Student: A lone asparagine sits among the methionine and aromatic side chains at one side of this site, on an HPt domain-containing protein from a Bacteroidales bacterium. What does a nanobody need there?

The target is: MIDRTTFTSMYENFDKEVIDEIIEIFIREYPTRIKELEKDIQAHDFDSLAKHAHSIKGVIANFYDEDARQIAFQLEKKGKSLDSSGLDEDLLLLKKACEHLMAELNEIRKNYR

The starting nanobody is: QVQLVESGGGSVQAGGSLRLSCAASGNISSIYAMGWFRQGPGKEREGVASIILSAGLTYYTDSVKGRFTISQDNAKNTIYLQMNSLKPEDTAMYFCAGAEANVFVVLDEEYYDYWGRGTQVTVSS

Modelled complex:
């Protein structure tokens, strides 16, 4: 869930087109990012898992959704430590958190279109 | 296998200007955002500015807004930091950084994957 106070404070002085574009970039890239993580888990590719989880963690951080960011961070940590436990469950949690995040971003972007 | 090489640092009087450059080379196709960080004497490294390379979107920390401008030259795989109205508190080692994600307003070094060696900027009063 987005920290709406922090999000609003950060973005209040940006041009509406800038905010709309950074949201659009995330939504457009999201399906590919999830497929990459799924492939990494299925292939037991822990180096790629850590890299791709780190990457989506950074993109999520733009929007101040700490819950989604922490799930991505958990996947990154497991990749770094070669921990195969619970990866499918973590990915499912990440998908749910990011679907909620995208729904919130779509609501927010109506104010910037 | 990404190399980031900064240049353009030096000494200047307060109120002066400097332009930093950062040339990227190697497997740079995975870099989606770049930024400038700085570390002053006895301080932790802090973010200064960022740019989303595909869209040209820029962000600045409050202390440099209106004085510093980040820009890019995609043909040269280079970003710049134009620093105007320099103050003694801008004295720092300036680092170029690259990220494999579209990080934008998050100026935390944790999210940046590649780093240059830094270039020194010294502003005398």
């Amino acid at each position: 869930m987005i920290d709406r106070t922090t999000f609003t404070s950060m973005y209040e002085n940006f041009d509406k087109e800038v905010i709309d574009e950074i949201i659009e970039i995330f939504i457009r890239e999201y399906p590919t990012r999830i497929k990459e993580l799924e492939k990494d888990i299925q292939a037991h590719d822990f180096d790629s898992l850590a890299k791709h989880a780190h990457s989506i963690k950074g993109v999520i951080a733009n929007f101040y959704d700490e819950d989604a960011r922490q799930i991505a961070f958990q996947l990154e940590k497991k990749g770094k430590s070669l921990d195969s436990s619970g990866l499918d469950e973590d990915l499912l949690l990440l998908k749910k958190a990011c679907e909620h995040l995208m729904a919130e971003l779509n609501e927010i972007r109506k104010n910037y279109r | 296998q990404v190399q980031l090489v900064e240049s353009g640092g030096g000494s200047v009087q307060a109120g002066g200007s400097l332009r930093l450059s950062c040339a990227a080379s190697g497997n740079i196709s995975s870099i989606y955002a770049m930024g400038w960080f700085r570390q002053g004497p006895g301080k932790e490294r802090e973010g200064v500015a960022s740019i989303i390379l595909s869209a040209g979107l820029t962000y600045y920390t409050d202390s440099v807004k209106g004085r510093f401008t980040i820009s890019q030259d995609n043909a040269k795989n280079t970003i710049y930091l134009q620093m105007n109205s320099l103050k003694p508190e801008d004295t720092a080692m300036y680092f170029c950084a690259g990220a494999e994600a579209n990080v934008f307003v998050v100026l935390d070094e944790e999210y940046y994957d590649y780093w240059g060696r830094g270039t020194q900027v010294t502003v005398s009063s």

Tutor: We can follow substitutions in the binder, each step made on the running best. Every structure and every effect on binding here comes from computation, not experiment.

Student: What about V to G at position 105 in CDR3? The valine rests against that asparagine, target N62, along with M10, Y11, F14 and Y64.

Tutor: It is predicted to impair binding severely, and no reliable pose emerges. Glycine probably leaves this largely hydrophobic patch unfilled and loosens the loop.

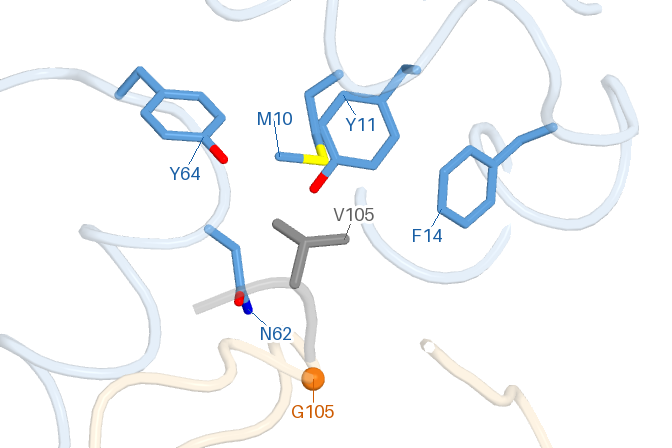
V to G at position 105, overlaid on the earlier pose, with the old side chain gray, the new residue orange and target M10, Y11, F14, N62 and Y64 blue. Dashes in these pictures mark polar contacts in a single prediction; a bond that most other predictions lack is treated as absent in the text.

Student: And F to V at position 104? Its ring meets target F14, V18 and I22, and its backbone hydrogen-bonds to N62.

Tutor: The modelled interface deteriorates sharply. Valine only grazes N62, and contacts elsewhere with target M10, E29 and Y64 disappear. It seems too short to anchor the loop as the ring does.

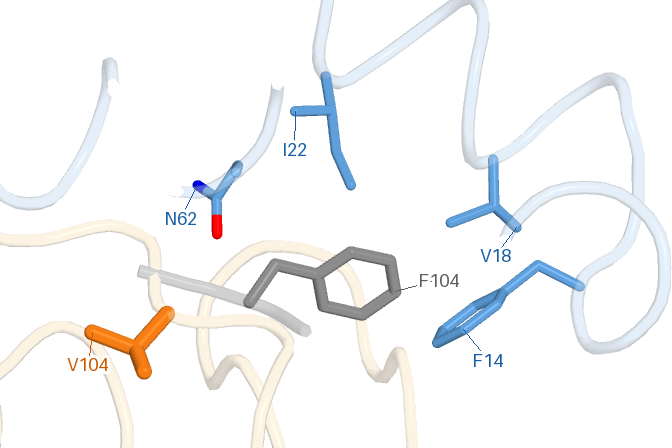
F to V at position 104, beside target F14, V18, I22 and N62.

Student: Take N to D at position 102, V to L at 105 and D to S at 108. Binder N102 hydrogen-bonds to target E29 and N62, V105 fills its patch, and D108 has no stable partner.

Tutor: That is a far poorer predicted binder, with no dependable placement. Aspartate may repel E29, or leucine may crowd the patch, but the effects cannot be separated.

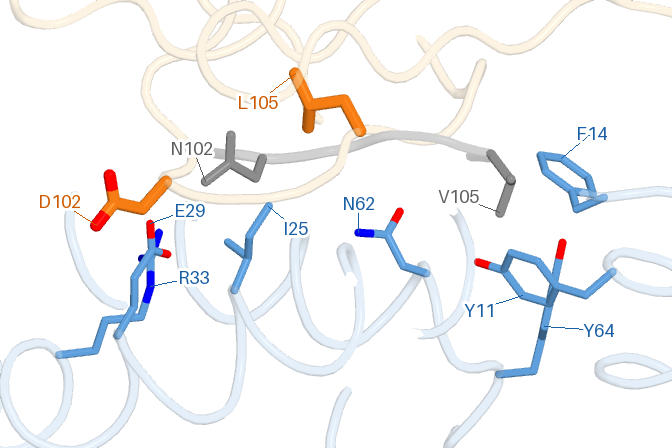
V to L at position 105 and N to D at 102, overlaid on the earlier pose near target Y11, E29, N62 and Y64.

Student: What of T to V at position 58 in CDR2, with A to S at 101? The threonine brushes target F14, and the alanine lies against target S55.

Tutor: The pair is predicted to improve binding and becomes the running best. Both contacts persist, while binder V105 gains a backbone hydrogen bond to target N62 and binder V103 leaves target G58. The loop may settle differently, though neither substitution can claim the credit.

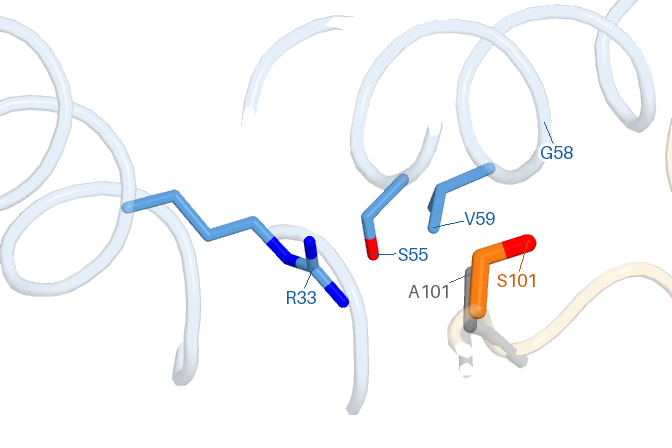
A to S at position 101, near target R33, S55, G58 and V59.

Student: How does S to K at position 30 fare? This CDR1 serine makes no lasting target contact.

Tutor: Predicted binding is about level, so the running best stays. Lysine finds no steady partner either, which probably explains it.

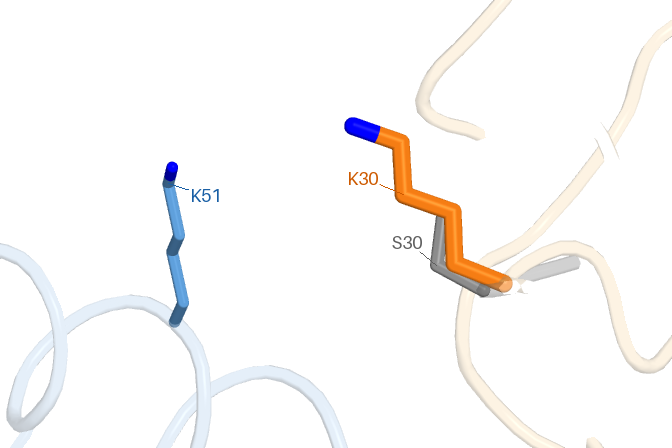
S to K at position 30, with target K51.

Student: Suppose we combine I to M at position 52, V to L at 105 and E to L at 110. The isoleucine touches target I22, the valine holds its patch, and the glutamate forms a salt bridge with target K57.

Tutor: The modelled interface deteriorates greatly, leaving the pose uncertain. Losing the charge pair could contribute, as could reshaping either hydrophobic contact.

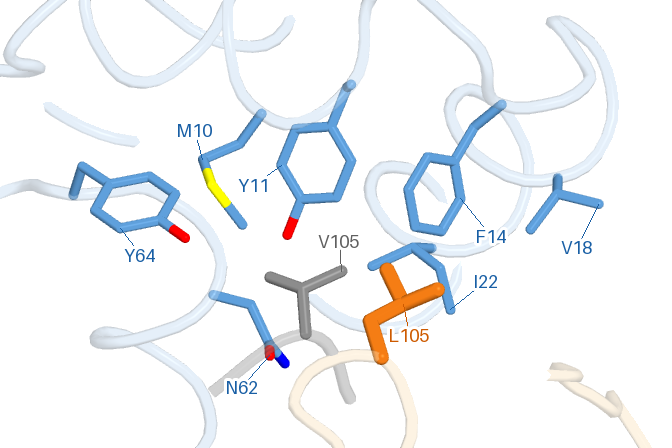
V to L at position 105, among target M10, Y11, F14, N62 and Y64.

Student: And Y to A at position 59? That CDR2 tyrosine covers target M10 and F14.

Tutor: It gives a much poorer predicted binder. Alanine keeps F14 but misses M10, and binder I52 and A55 lose target I22 and E21, respectively. The ring probably helps seat CDR2 as a whole.

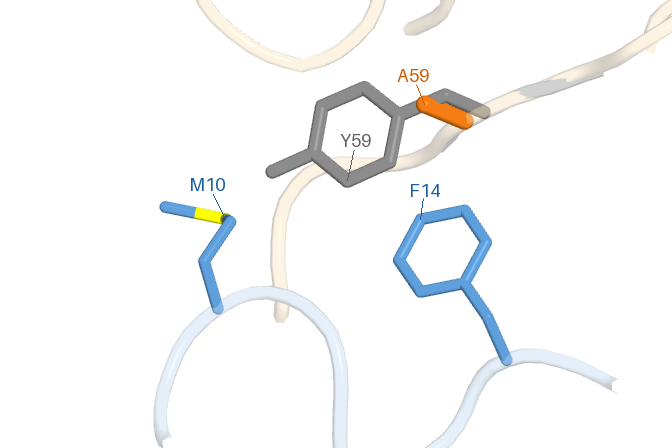
Y to A at position 59, beside target M10 and F14.

Student: What about I to T at position 28, a CDR1 residue without a regular target partner?

Tutor: Predicted binding is essentially unchanged, and the substitution is not kept. Threonine also stays off the target, so polarity here seems to matter little.

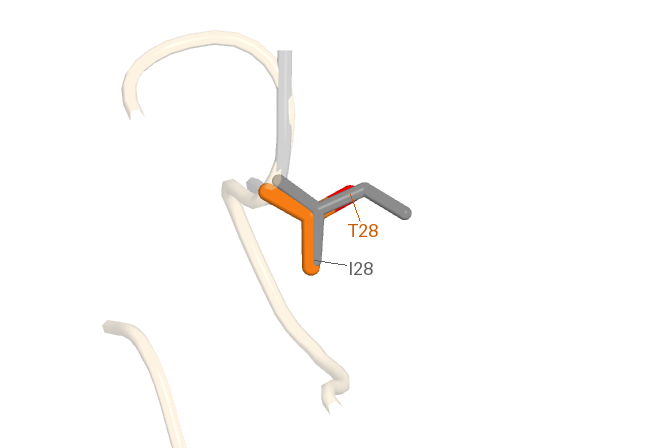
I to T at position 28, with no target residue near enough to draw.

Student: Consider V to T at position 58, N to P at 102 and Y to W at 112. The valine skims target F14, the asparagine bonds to target E29 and N62, and the tyrosine has no stable contact.

Tutor: The modelled interface improves, and all three enter the running best. Proline gives up E29 but keeps the backbone bond to N62 and nestles against target I25 and V59. T58 still skims F14, and W112 remains unengaged. Nearby CDR3 residues gain contacts with target G58, Y11 and N62, while binder I52 loses I22 and V105 loses F14. Proline plausibly stiffens the loop while adding nonpolar contact, but this step does not isolate it.

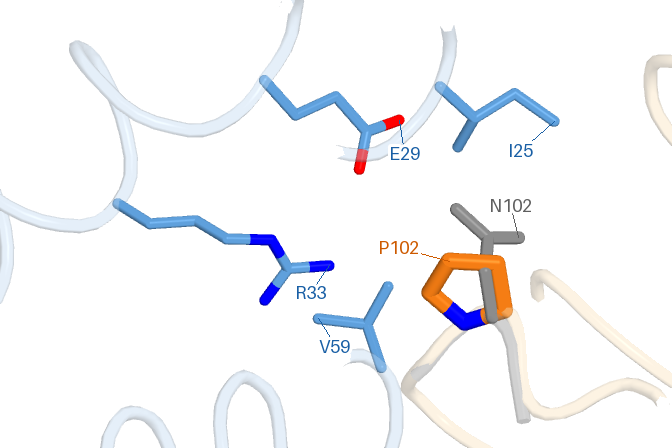
N to P at position 102, near target I25, E29, R33 and V59.

Student: What follows from Y to R at position 111 with D to E at 113? The tyrosine lies across target K57, G58 and A61, and the aspartate hydrogen-bonds to target H54.

Tutor: Together they are predicted to impair binding heavily, and the binder has no convincing pose. Glycine leaves room on the helix for a flat ring, and arginine may fit poorly beside the positive K57. The longer acid could matter too.

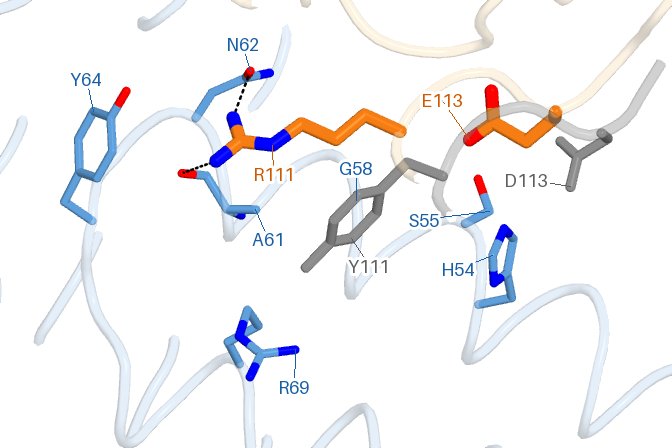
Y to R at position 111 and D to E at 113, near target H54, G58, A61 and R69.

Student: How about S to A at position 101, V to A at 103 and V to I at 105? The old residues touch target S55, G58, and the M10, Y11 and Y64 patch, respectively.

Tutor: The result is a far poorer predicted binder. Both alanines make only glancing contacts, isoleucine retains just M10, and binder F104 loses Y11 and its bond to N62. Binder Y32 picks up target E29, but that apparently cannot offset a loosened CDR3.

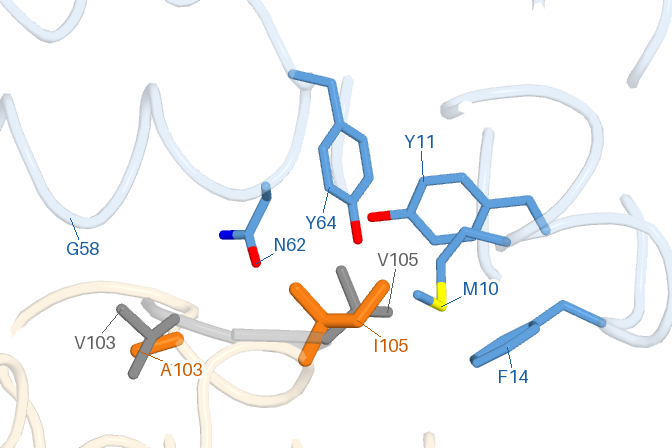
V to I at position 105 and V to A at 103, with target M10, Y11, G58, N62 and Y64.

Student: And Y to I at position 111 alone, replacing the ring over target K57, G58 and A61?

Tutor: The modelled interface deteriorates badly. Isoleucine makes a backbone hydrogen bond to target H54 but loses the ring's packing, and binder V106 loses target N62. Hydrophobicity alone seems insufficient without a broad, flat side chain.

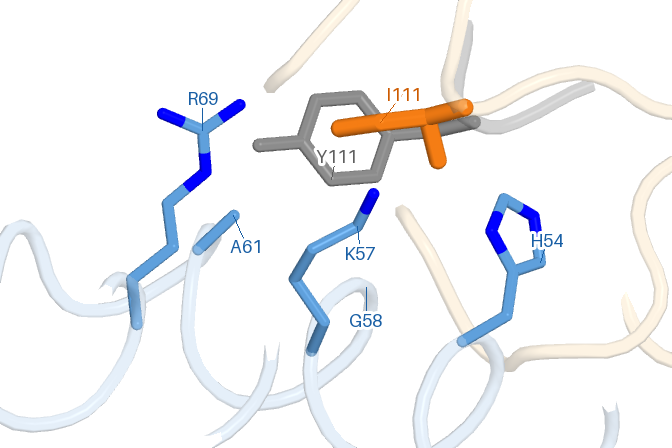
Y to I at position 111, beside target H54, K57, G58 and A61.

Student: Take A to G at position 55, V to A at 103 and V to L at 105. These residues contact target E21, G58 and the patch around Y11, respectively.

Tutor: This is predicted to impair binding strongly, with no trustworthy pose. Trimming two side chains may remove support. Leucine at 105 is again a suspect, though it comes with other changes.

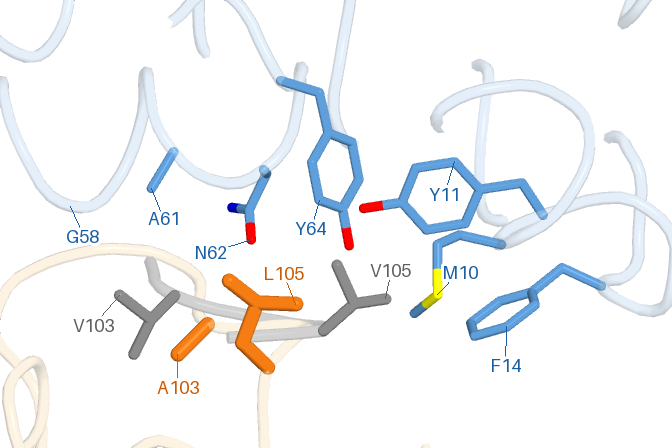
V to L at position 105 and V to A at 103, near target M10, Y11, G58, N62 and Y64.

Student: What does V to L at position 103 do, where valine sits against target G58?

Tutor: It makes a better predicted binder, now the running best. Leucine stays on G58, binder Y32 packs and hydrogen-bonds with target E29, and binder S101 bonds to the backbone of target V59. The longer side chain may fill the space over glycine more fully and settle its neighbours.

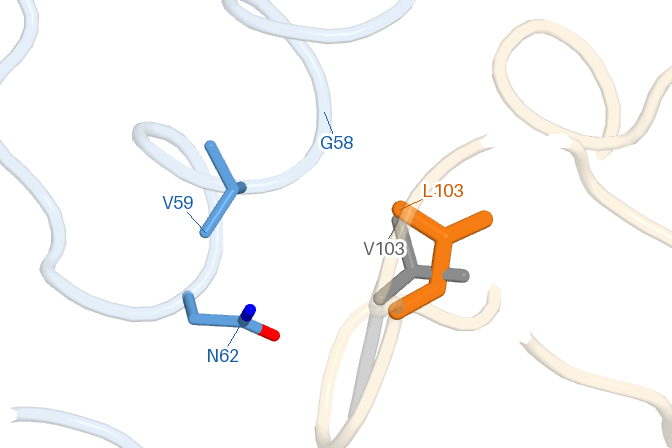
V to L at position 103, beside target G58, V59 and N62.

Student: And L to K at position 57, T to Y at 58 and V to F at 105? Leucine touches target V18 and E21, threonine brushes F14, and valine occupies its patch while bonding to N62.

Tutor: The modelled interface deteriorates steeply. Lysine keeps only V18, and tyrosine has no steady partner. Phenylalanine meets M10, Y11 and F14 but loses N62 and Y64, while binder F104 loses Y11. The ring may be too bulky, although the CDR2 changes could share the blame.

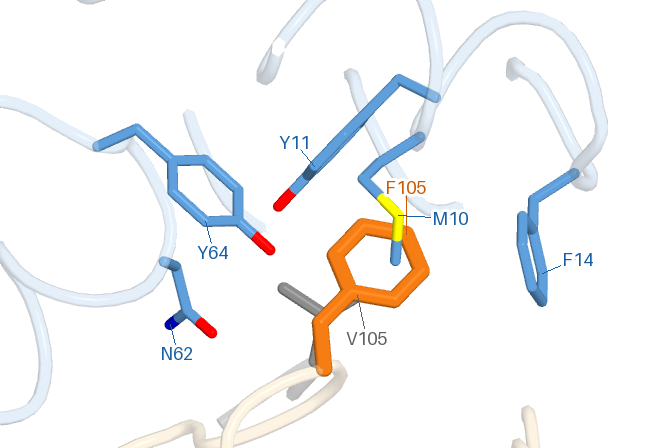
V to F at position 105, among target M10, Y11, F14, N62 and Y64.

Student: What about L to R at position 57, over target V18 and E21, with Y to N at 59, over target M10 and F14?

Tutor: They are predicted to impair binding. Arginine keeps V18 and forms a salt bridge with E21, but asparagine misses M10, and binder Y32 leaves target E29. The new charge pair may not repay the loss of the ring.

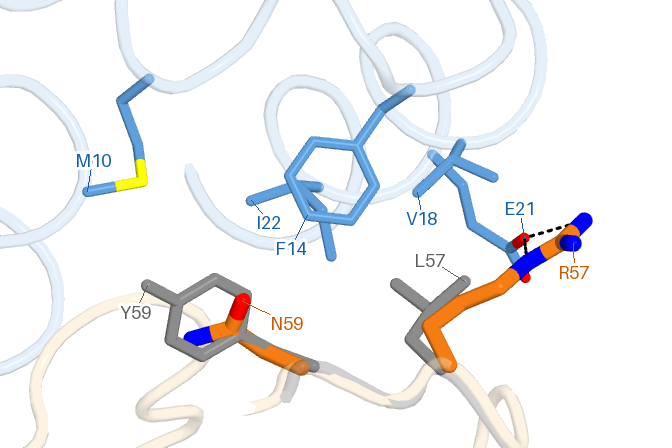
L to R at position 57 and Y to N at 59, near target M10, F14, V18 and E21.

Student: How does S to Y at position 101 fare? Serine lies against target S55 and hydrogen-bonds to the backbones of target S55 and V59.

Tutor: It is a poorer predicted binder. Tyrosine touches S55 and packs and bonds with target H54, but binder E100 and Y111 lose their backbone bonds to those residues. A small side chain probably lets the loop lie closer.

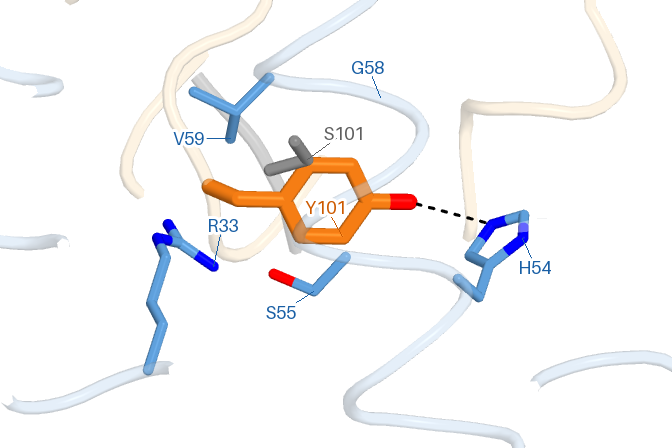
S to Y at position 101, beside target R33, H54, S55 and V59.

Student: And P to G at position 102 with Y to S at 111? Proline meets target I25, V59 and N62, while tyrosine covers K57, G58 and A61 and bonds to H54.

Tutor: This is predicted to impair binding greatly, and no clear pose remains. A floppier loop and the missing ring are both plausible causes.

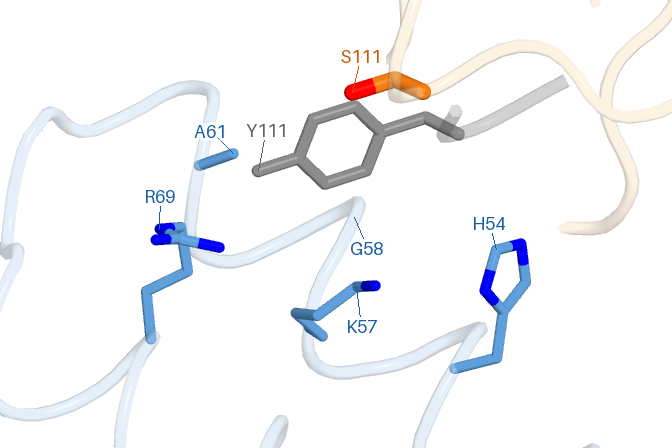
Y to S at position 111, near target H54, K57, G58 and A61.

Student: Which design is best overall?

Tutor: The one carrying A to S at position 101, N to P at 102, V to L at 103 and Y to W at 112, with position 58 back to threonine. It is a far better predicted binder than the start, with a confidently modelled interface.

Its sequence is: QVQLVESGGGSVQAGGSLRLSCAASGNISSIYAMGWFRQGPGKEREGVASIILSAGLTYYTDSVKGRFTISQDNAKNTIYLQMNSLKPEDTAMYFCAGAESPLFVVLDEEYWDYWGRGTQVTVSS

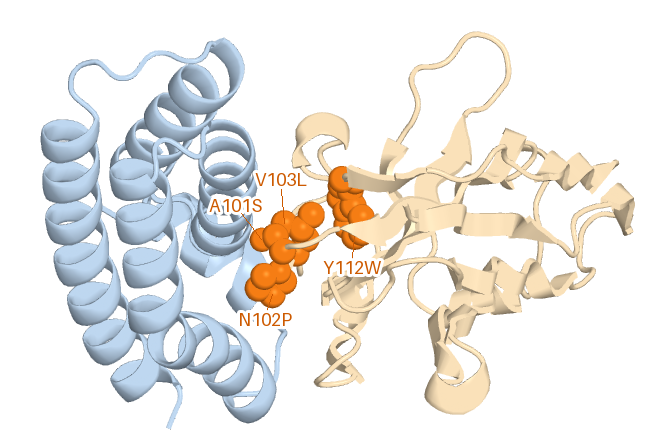
The final complex, with the target pale blue, the binder pale orange and side chains differing from the start as orange spheres.

Student: So what does this target want from a binder?

Tutor: The predictions favor a closely fitted, mostly hydrophobic CDR3 whose backbone bonds to target N62. Single substitutions support binder F104 against target F14, V18 and I22, a compact V105 against M10, Y11 and Y64, and both L103 and the flat Y111 over G58. In CDR2, they support the ring of Y59 on target M10 and F14. A small serine at 101 and proline at 102 also look favorable, though both arrive with other changes.

The predictions argue against removing those rings, putting bulk at 101 or placing glycine at 105. Larger residues at 105 also fare badly, but only combinations test them. Overall, they favor keeping the aromatic anchors and V105 while refining the fit at positions 101 to 103.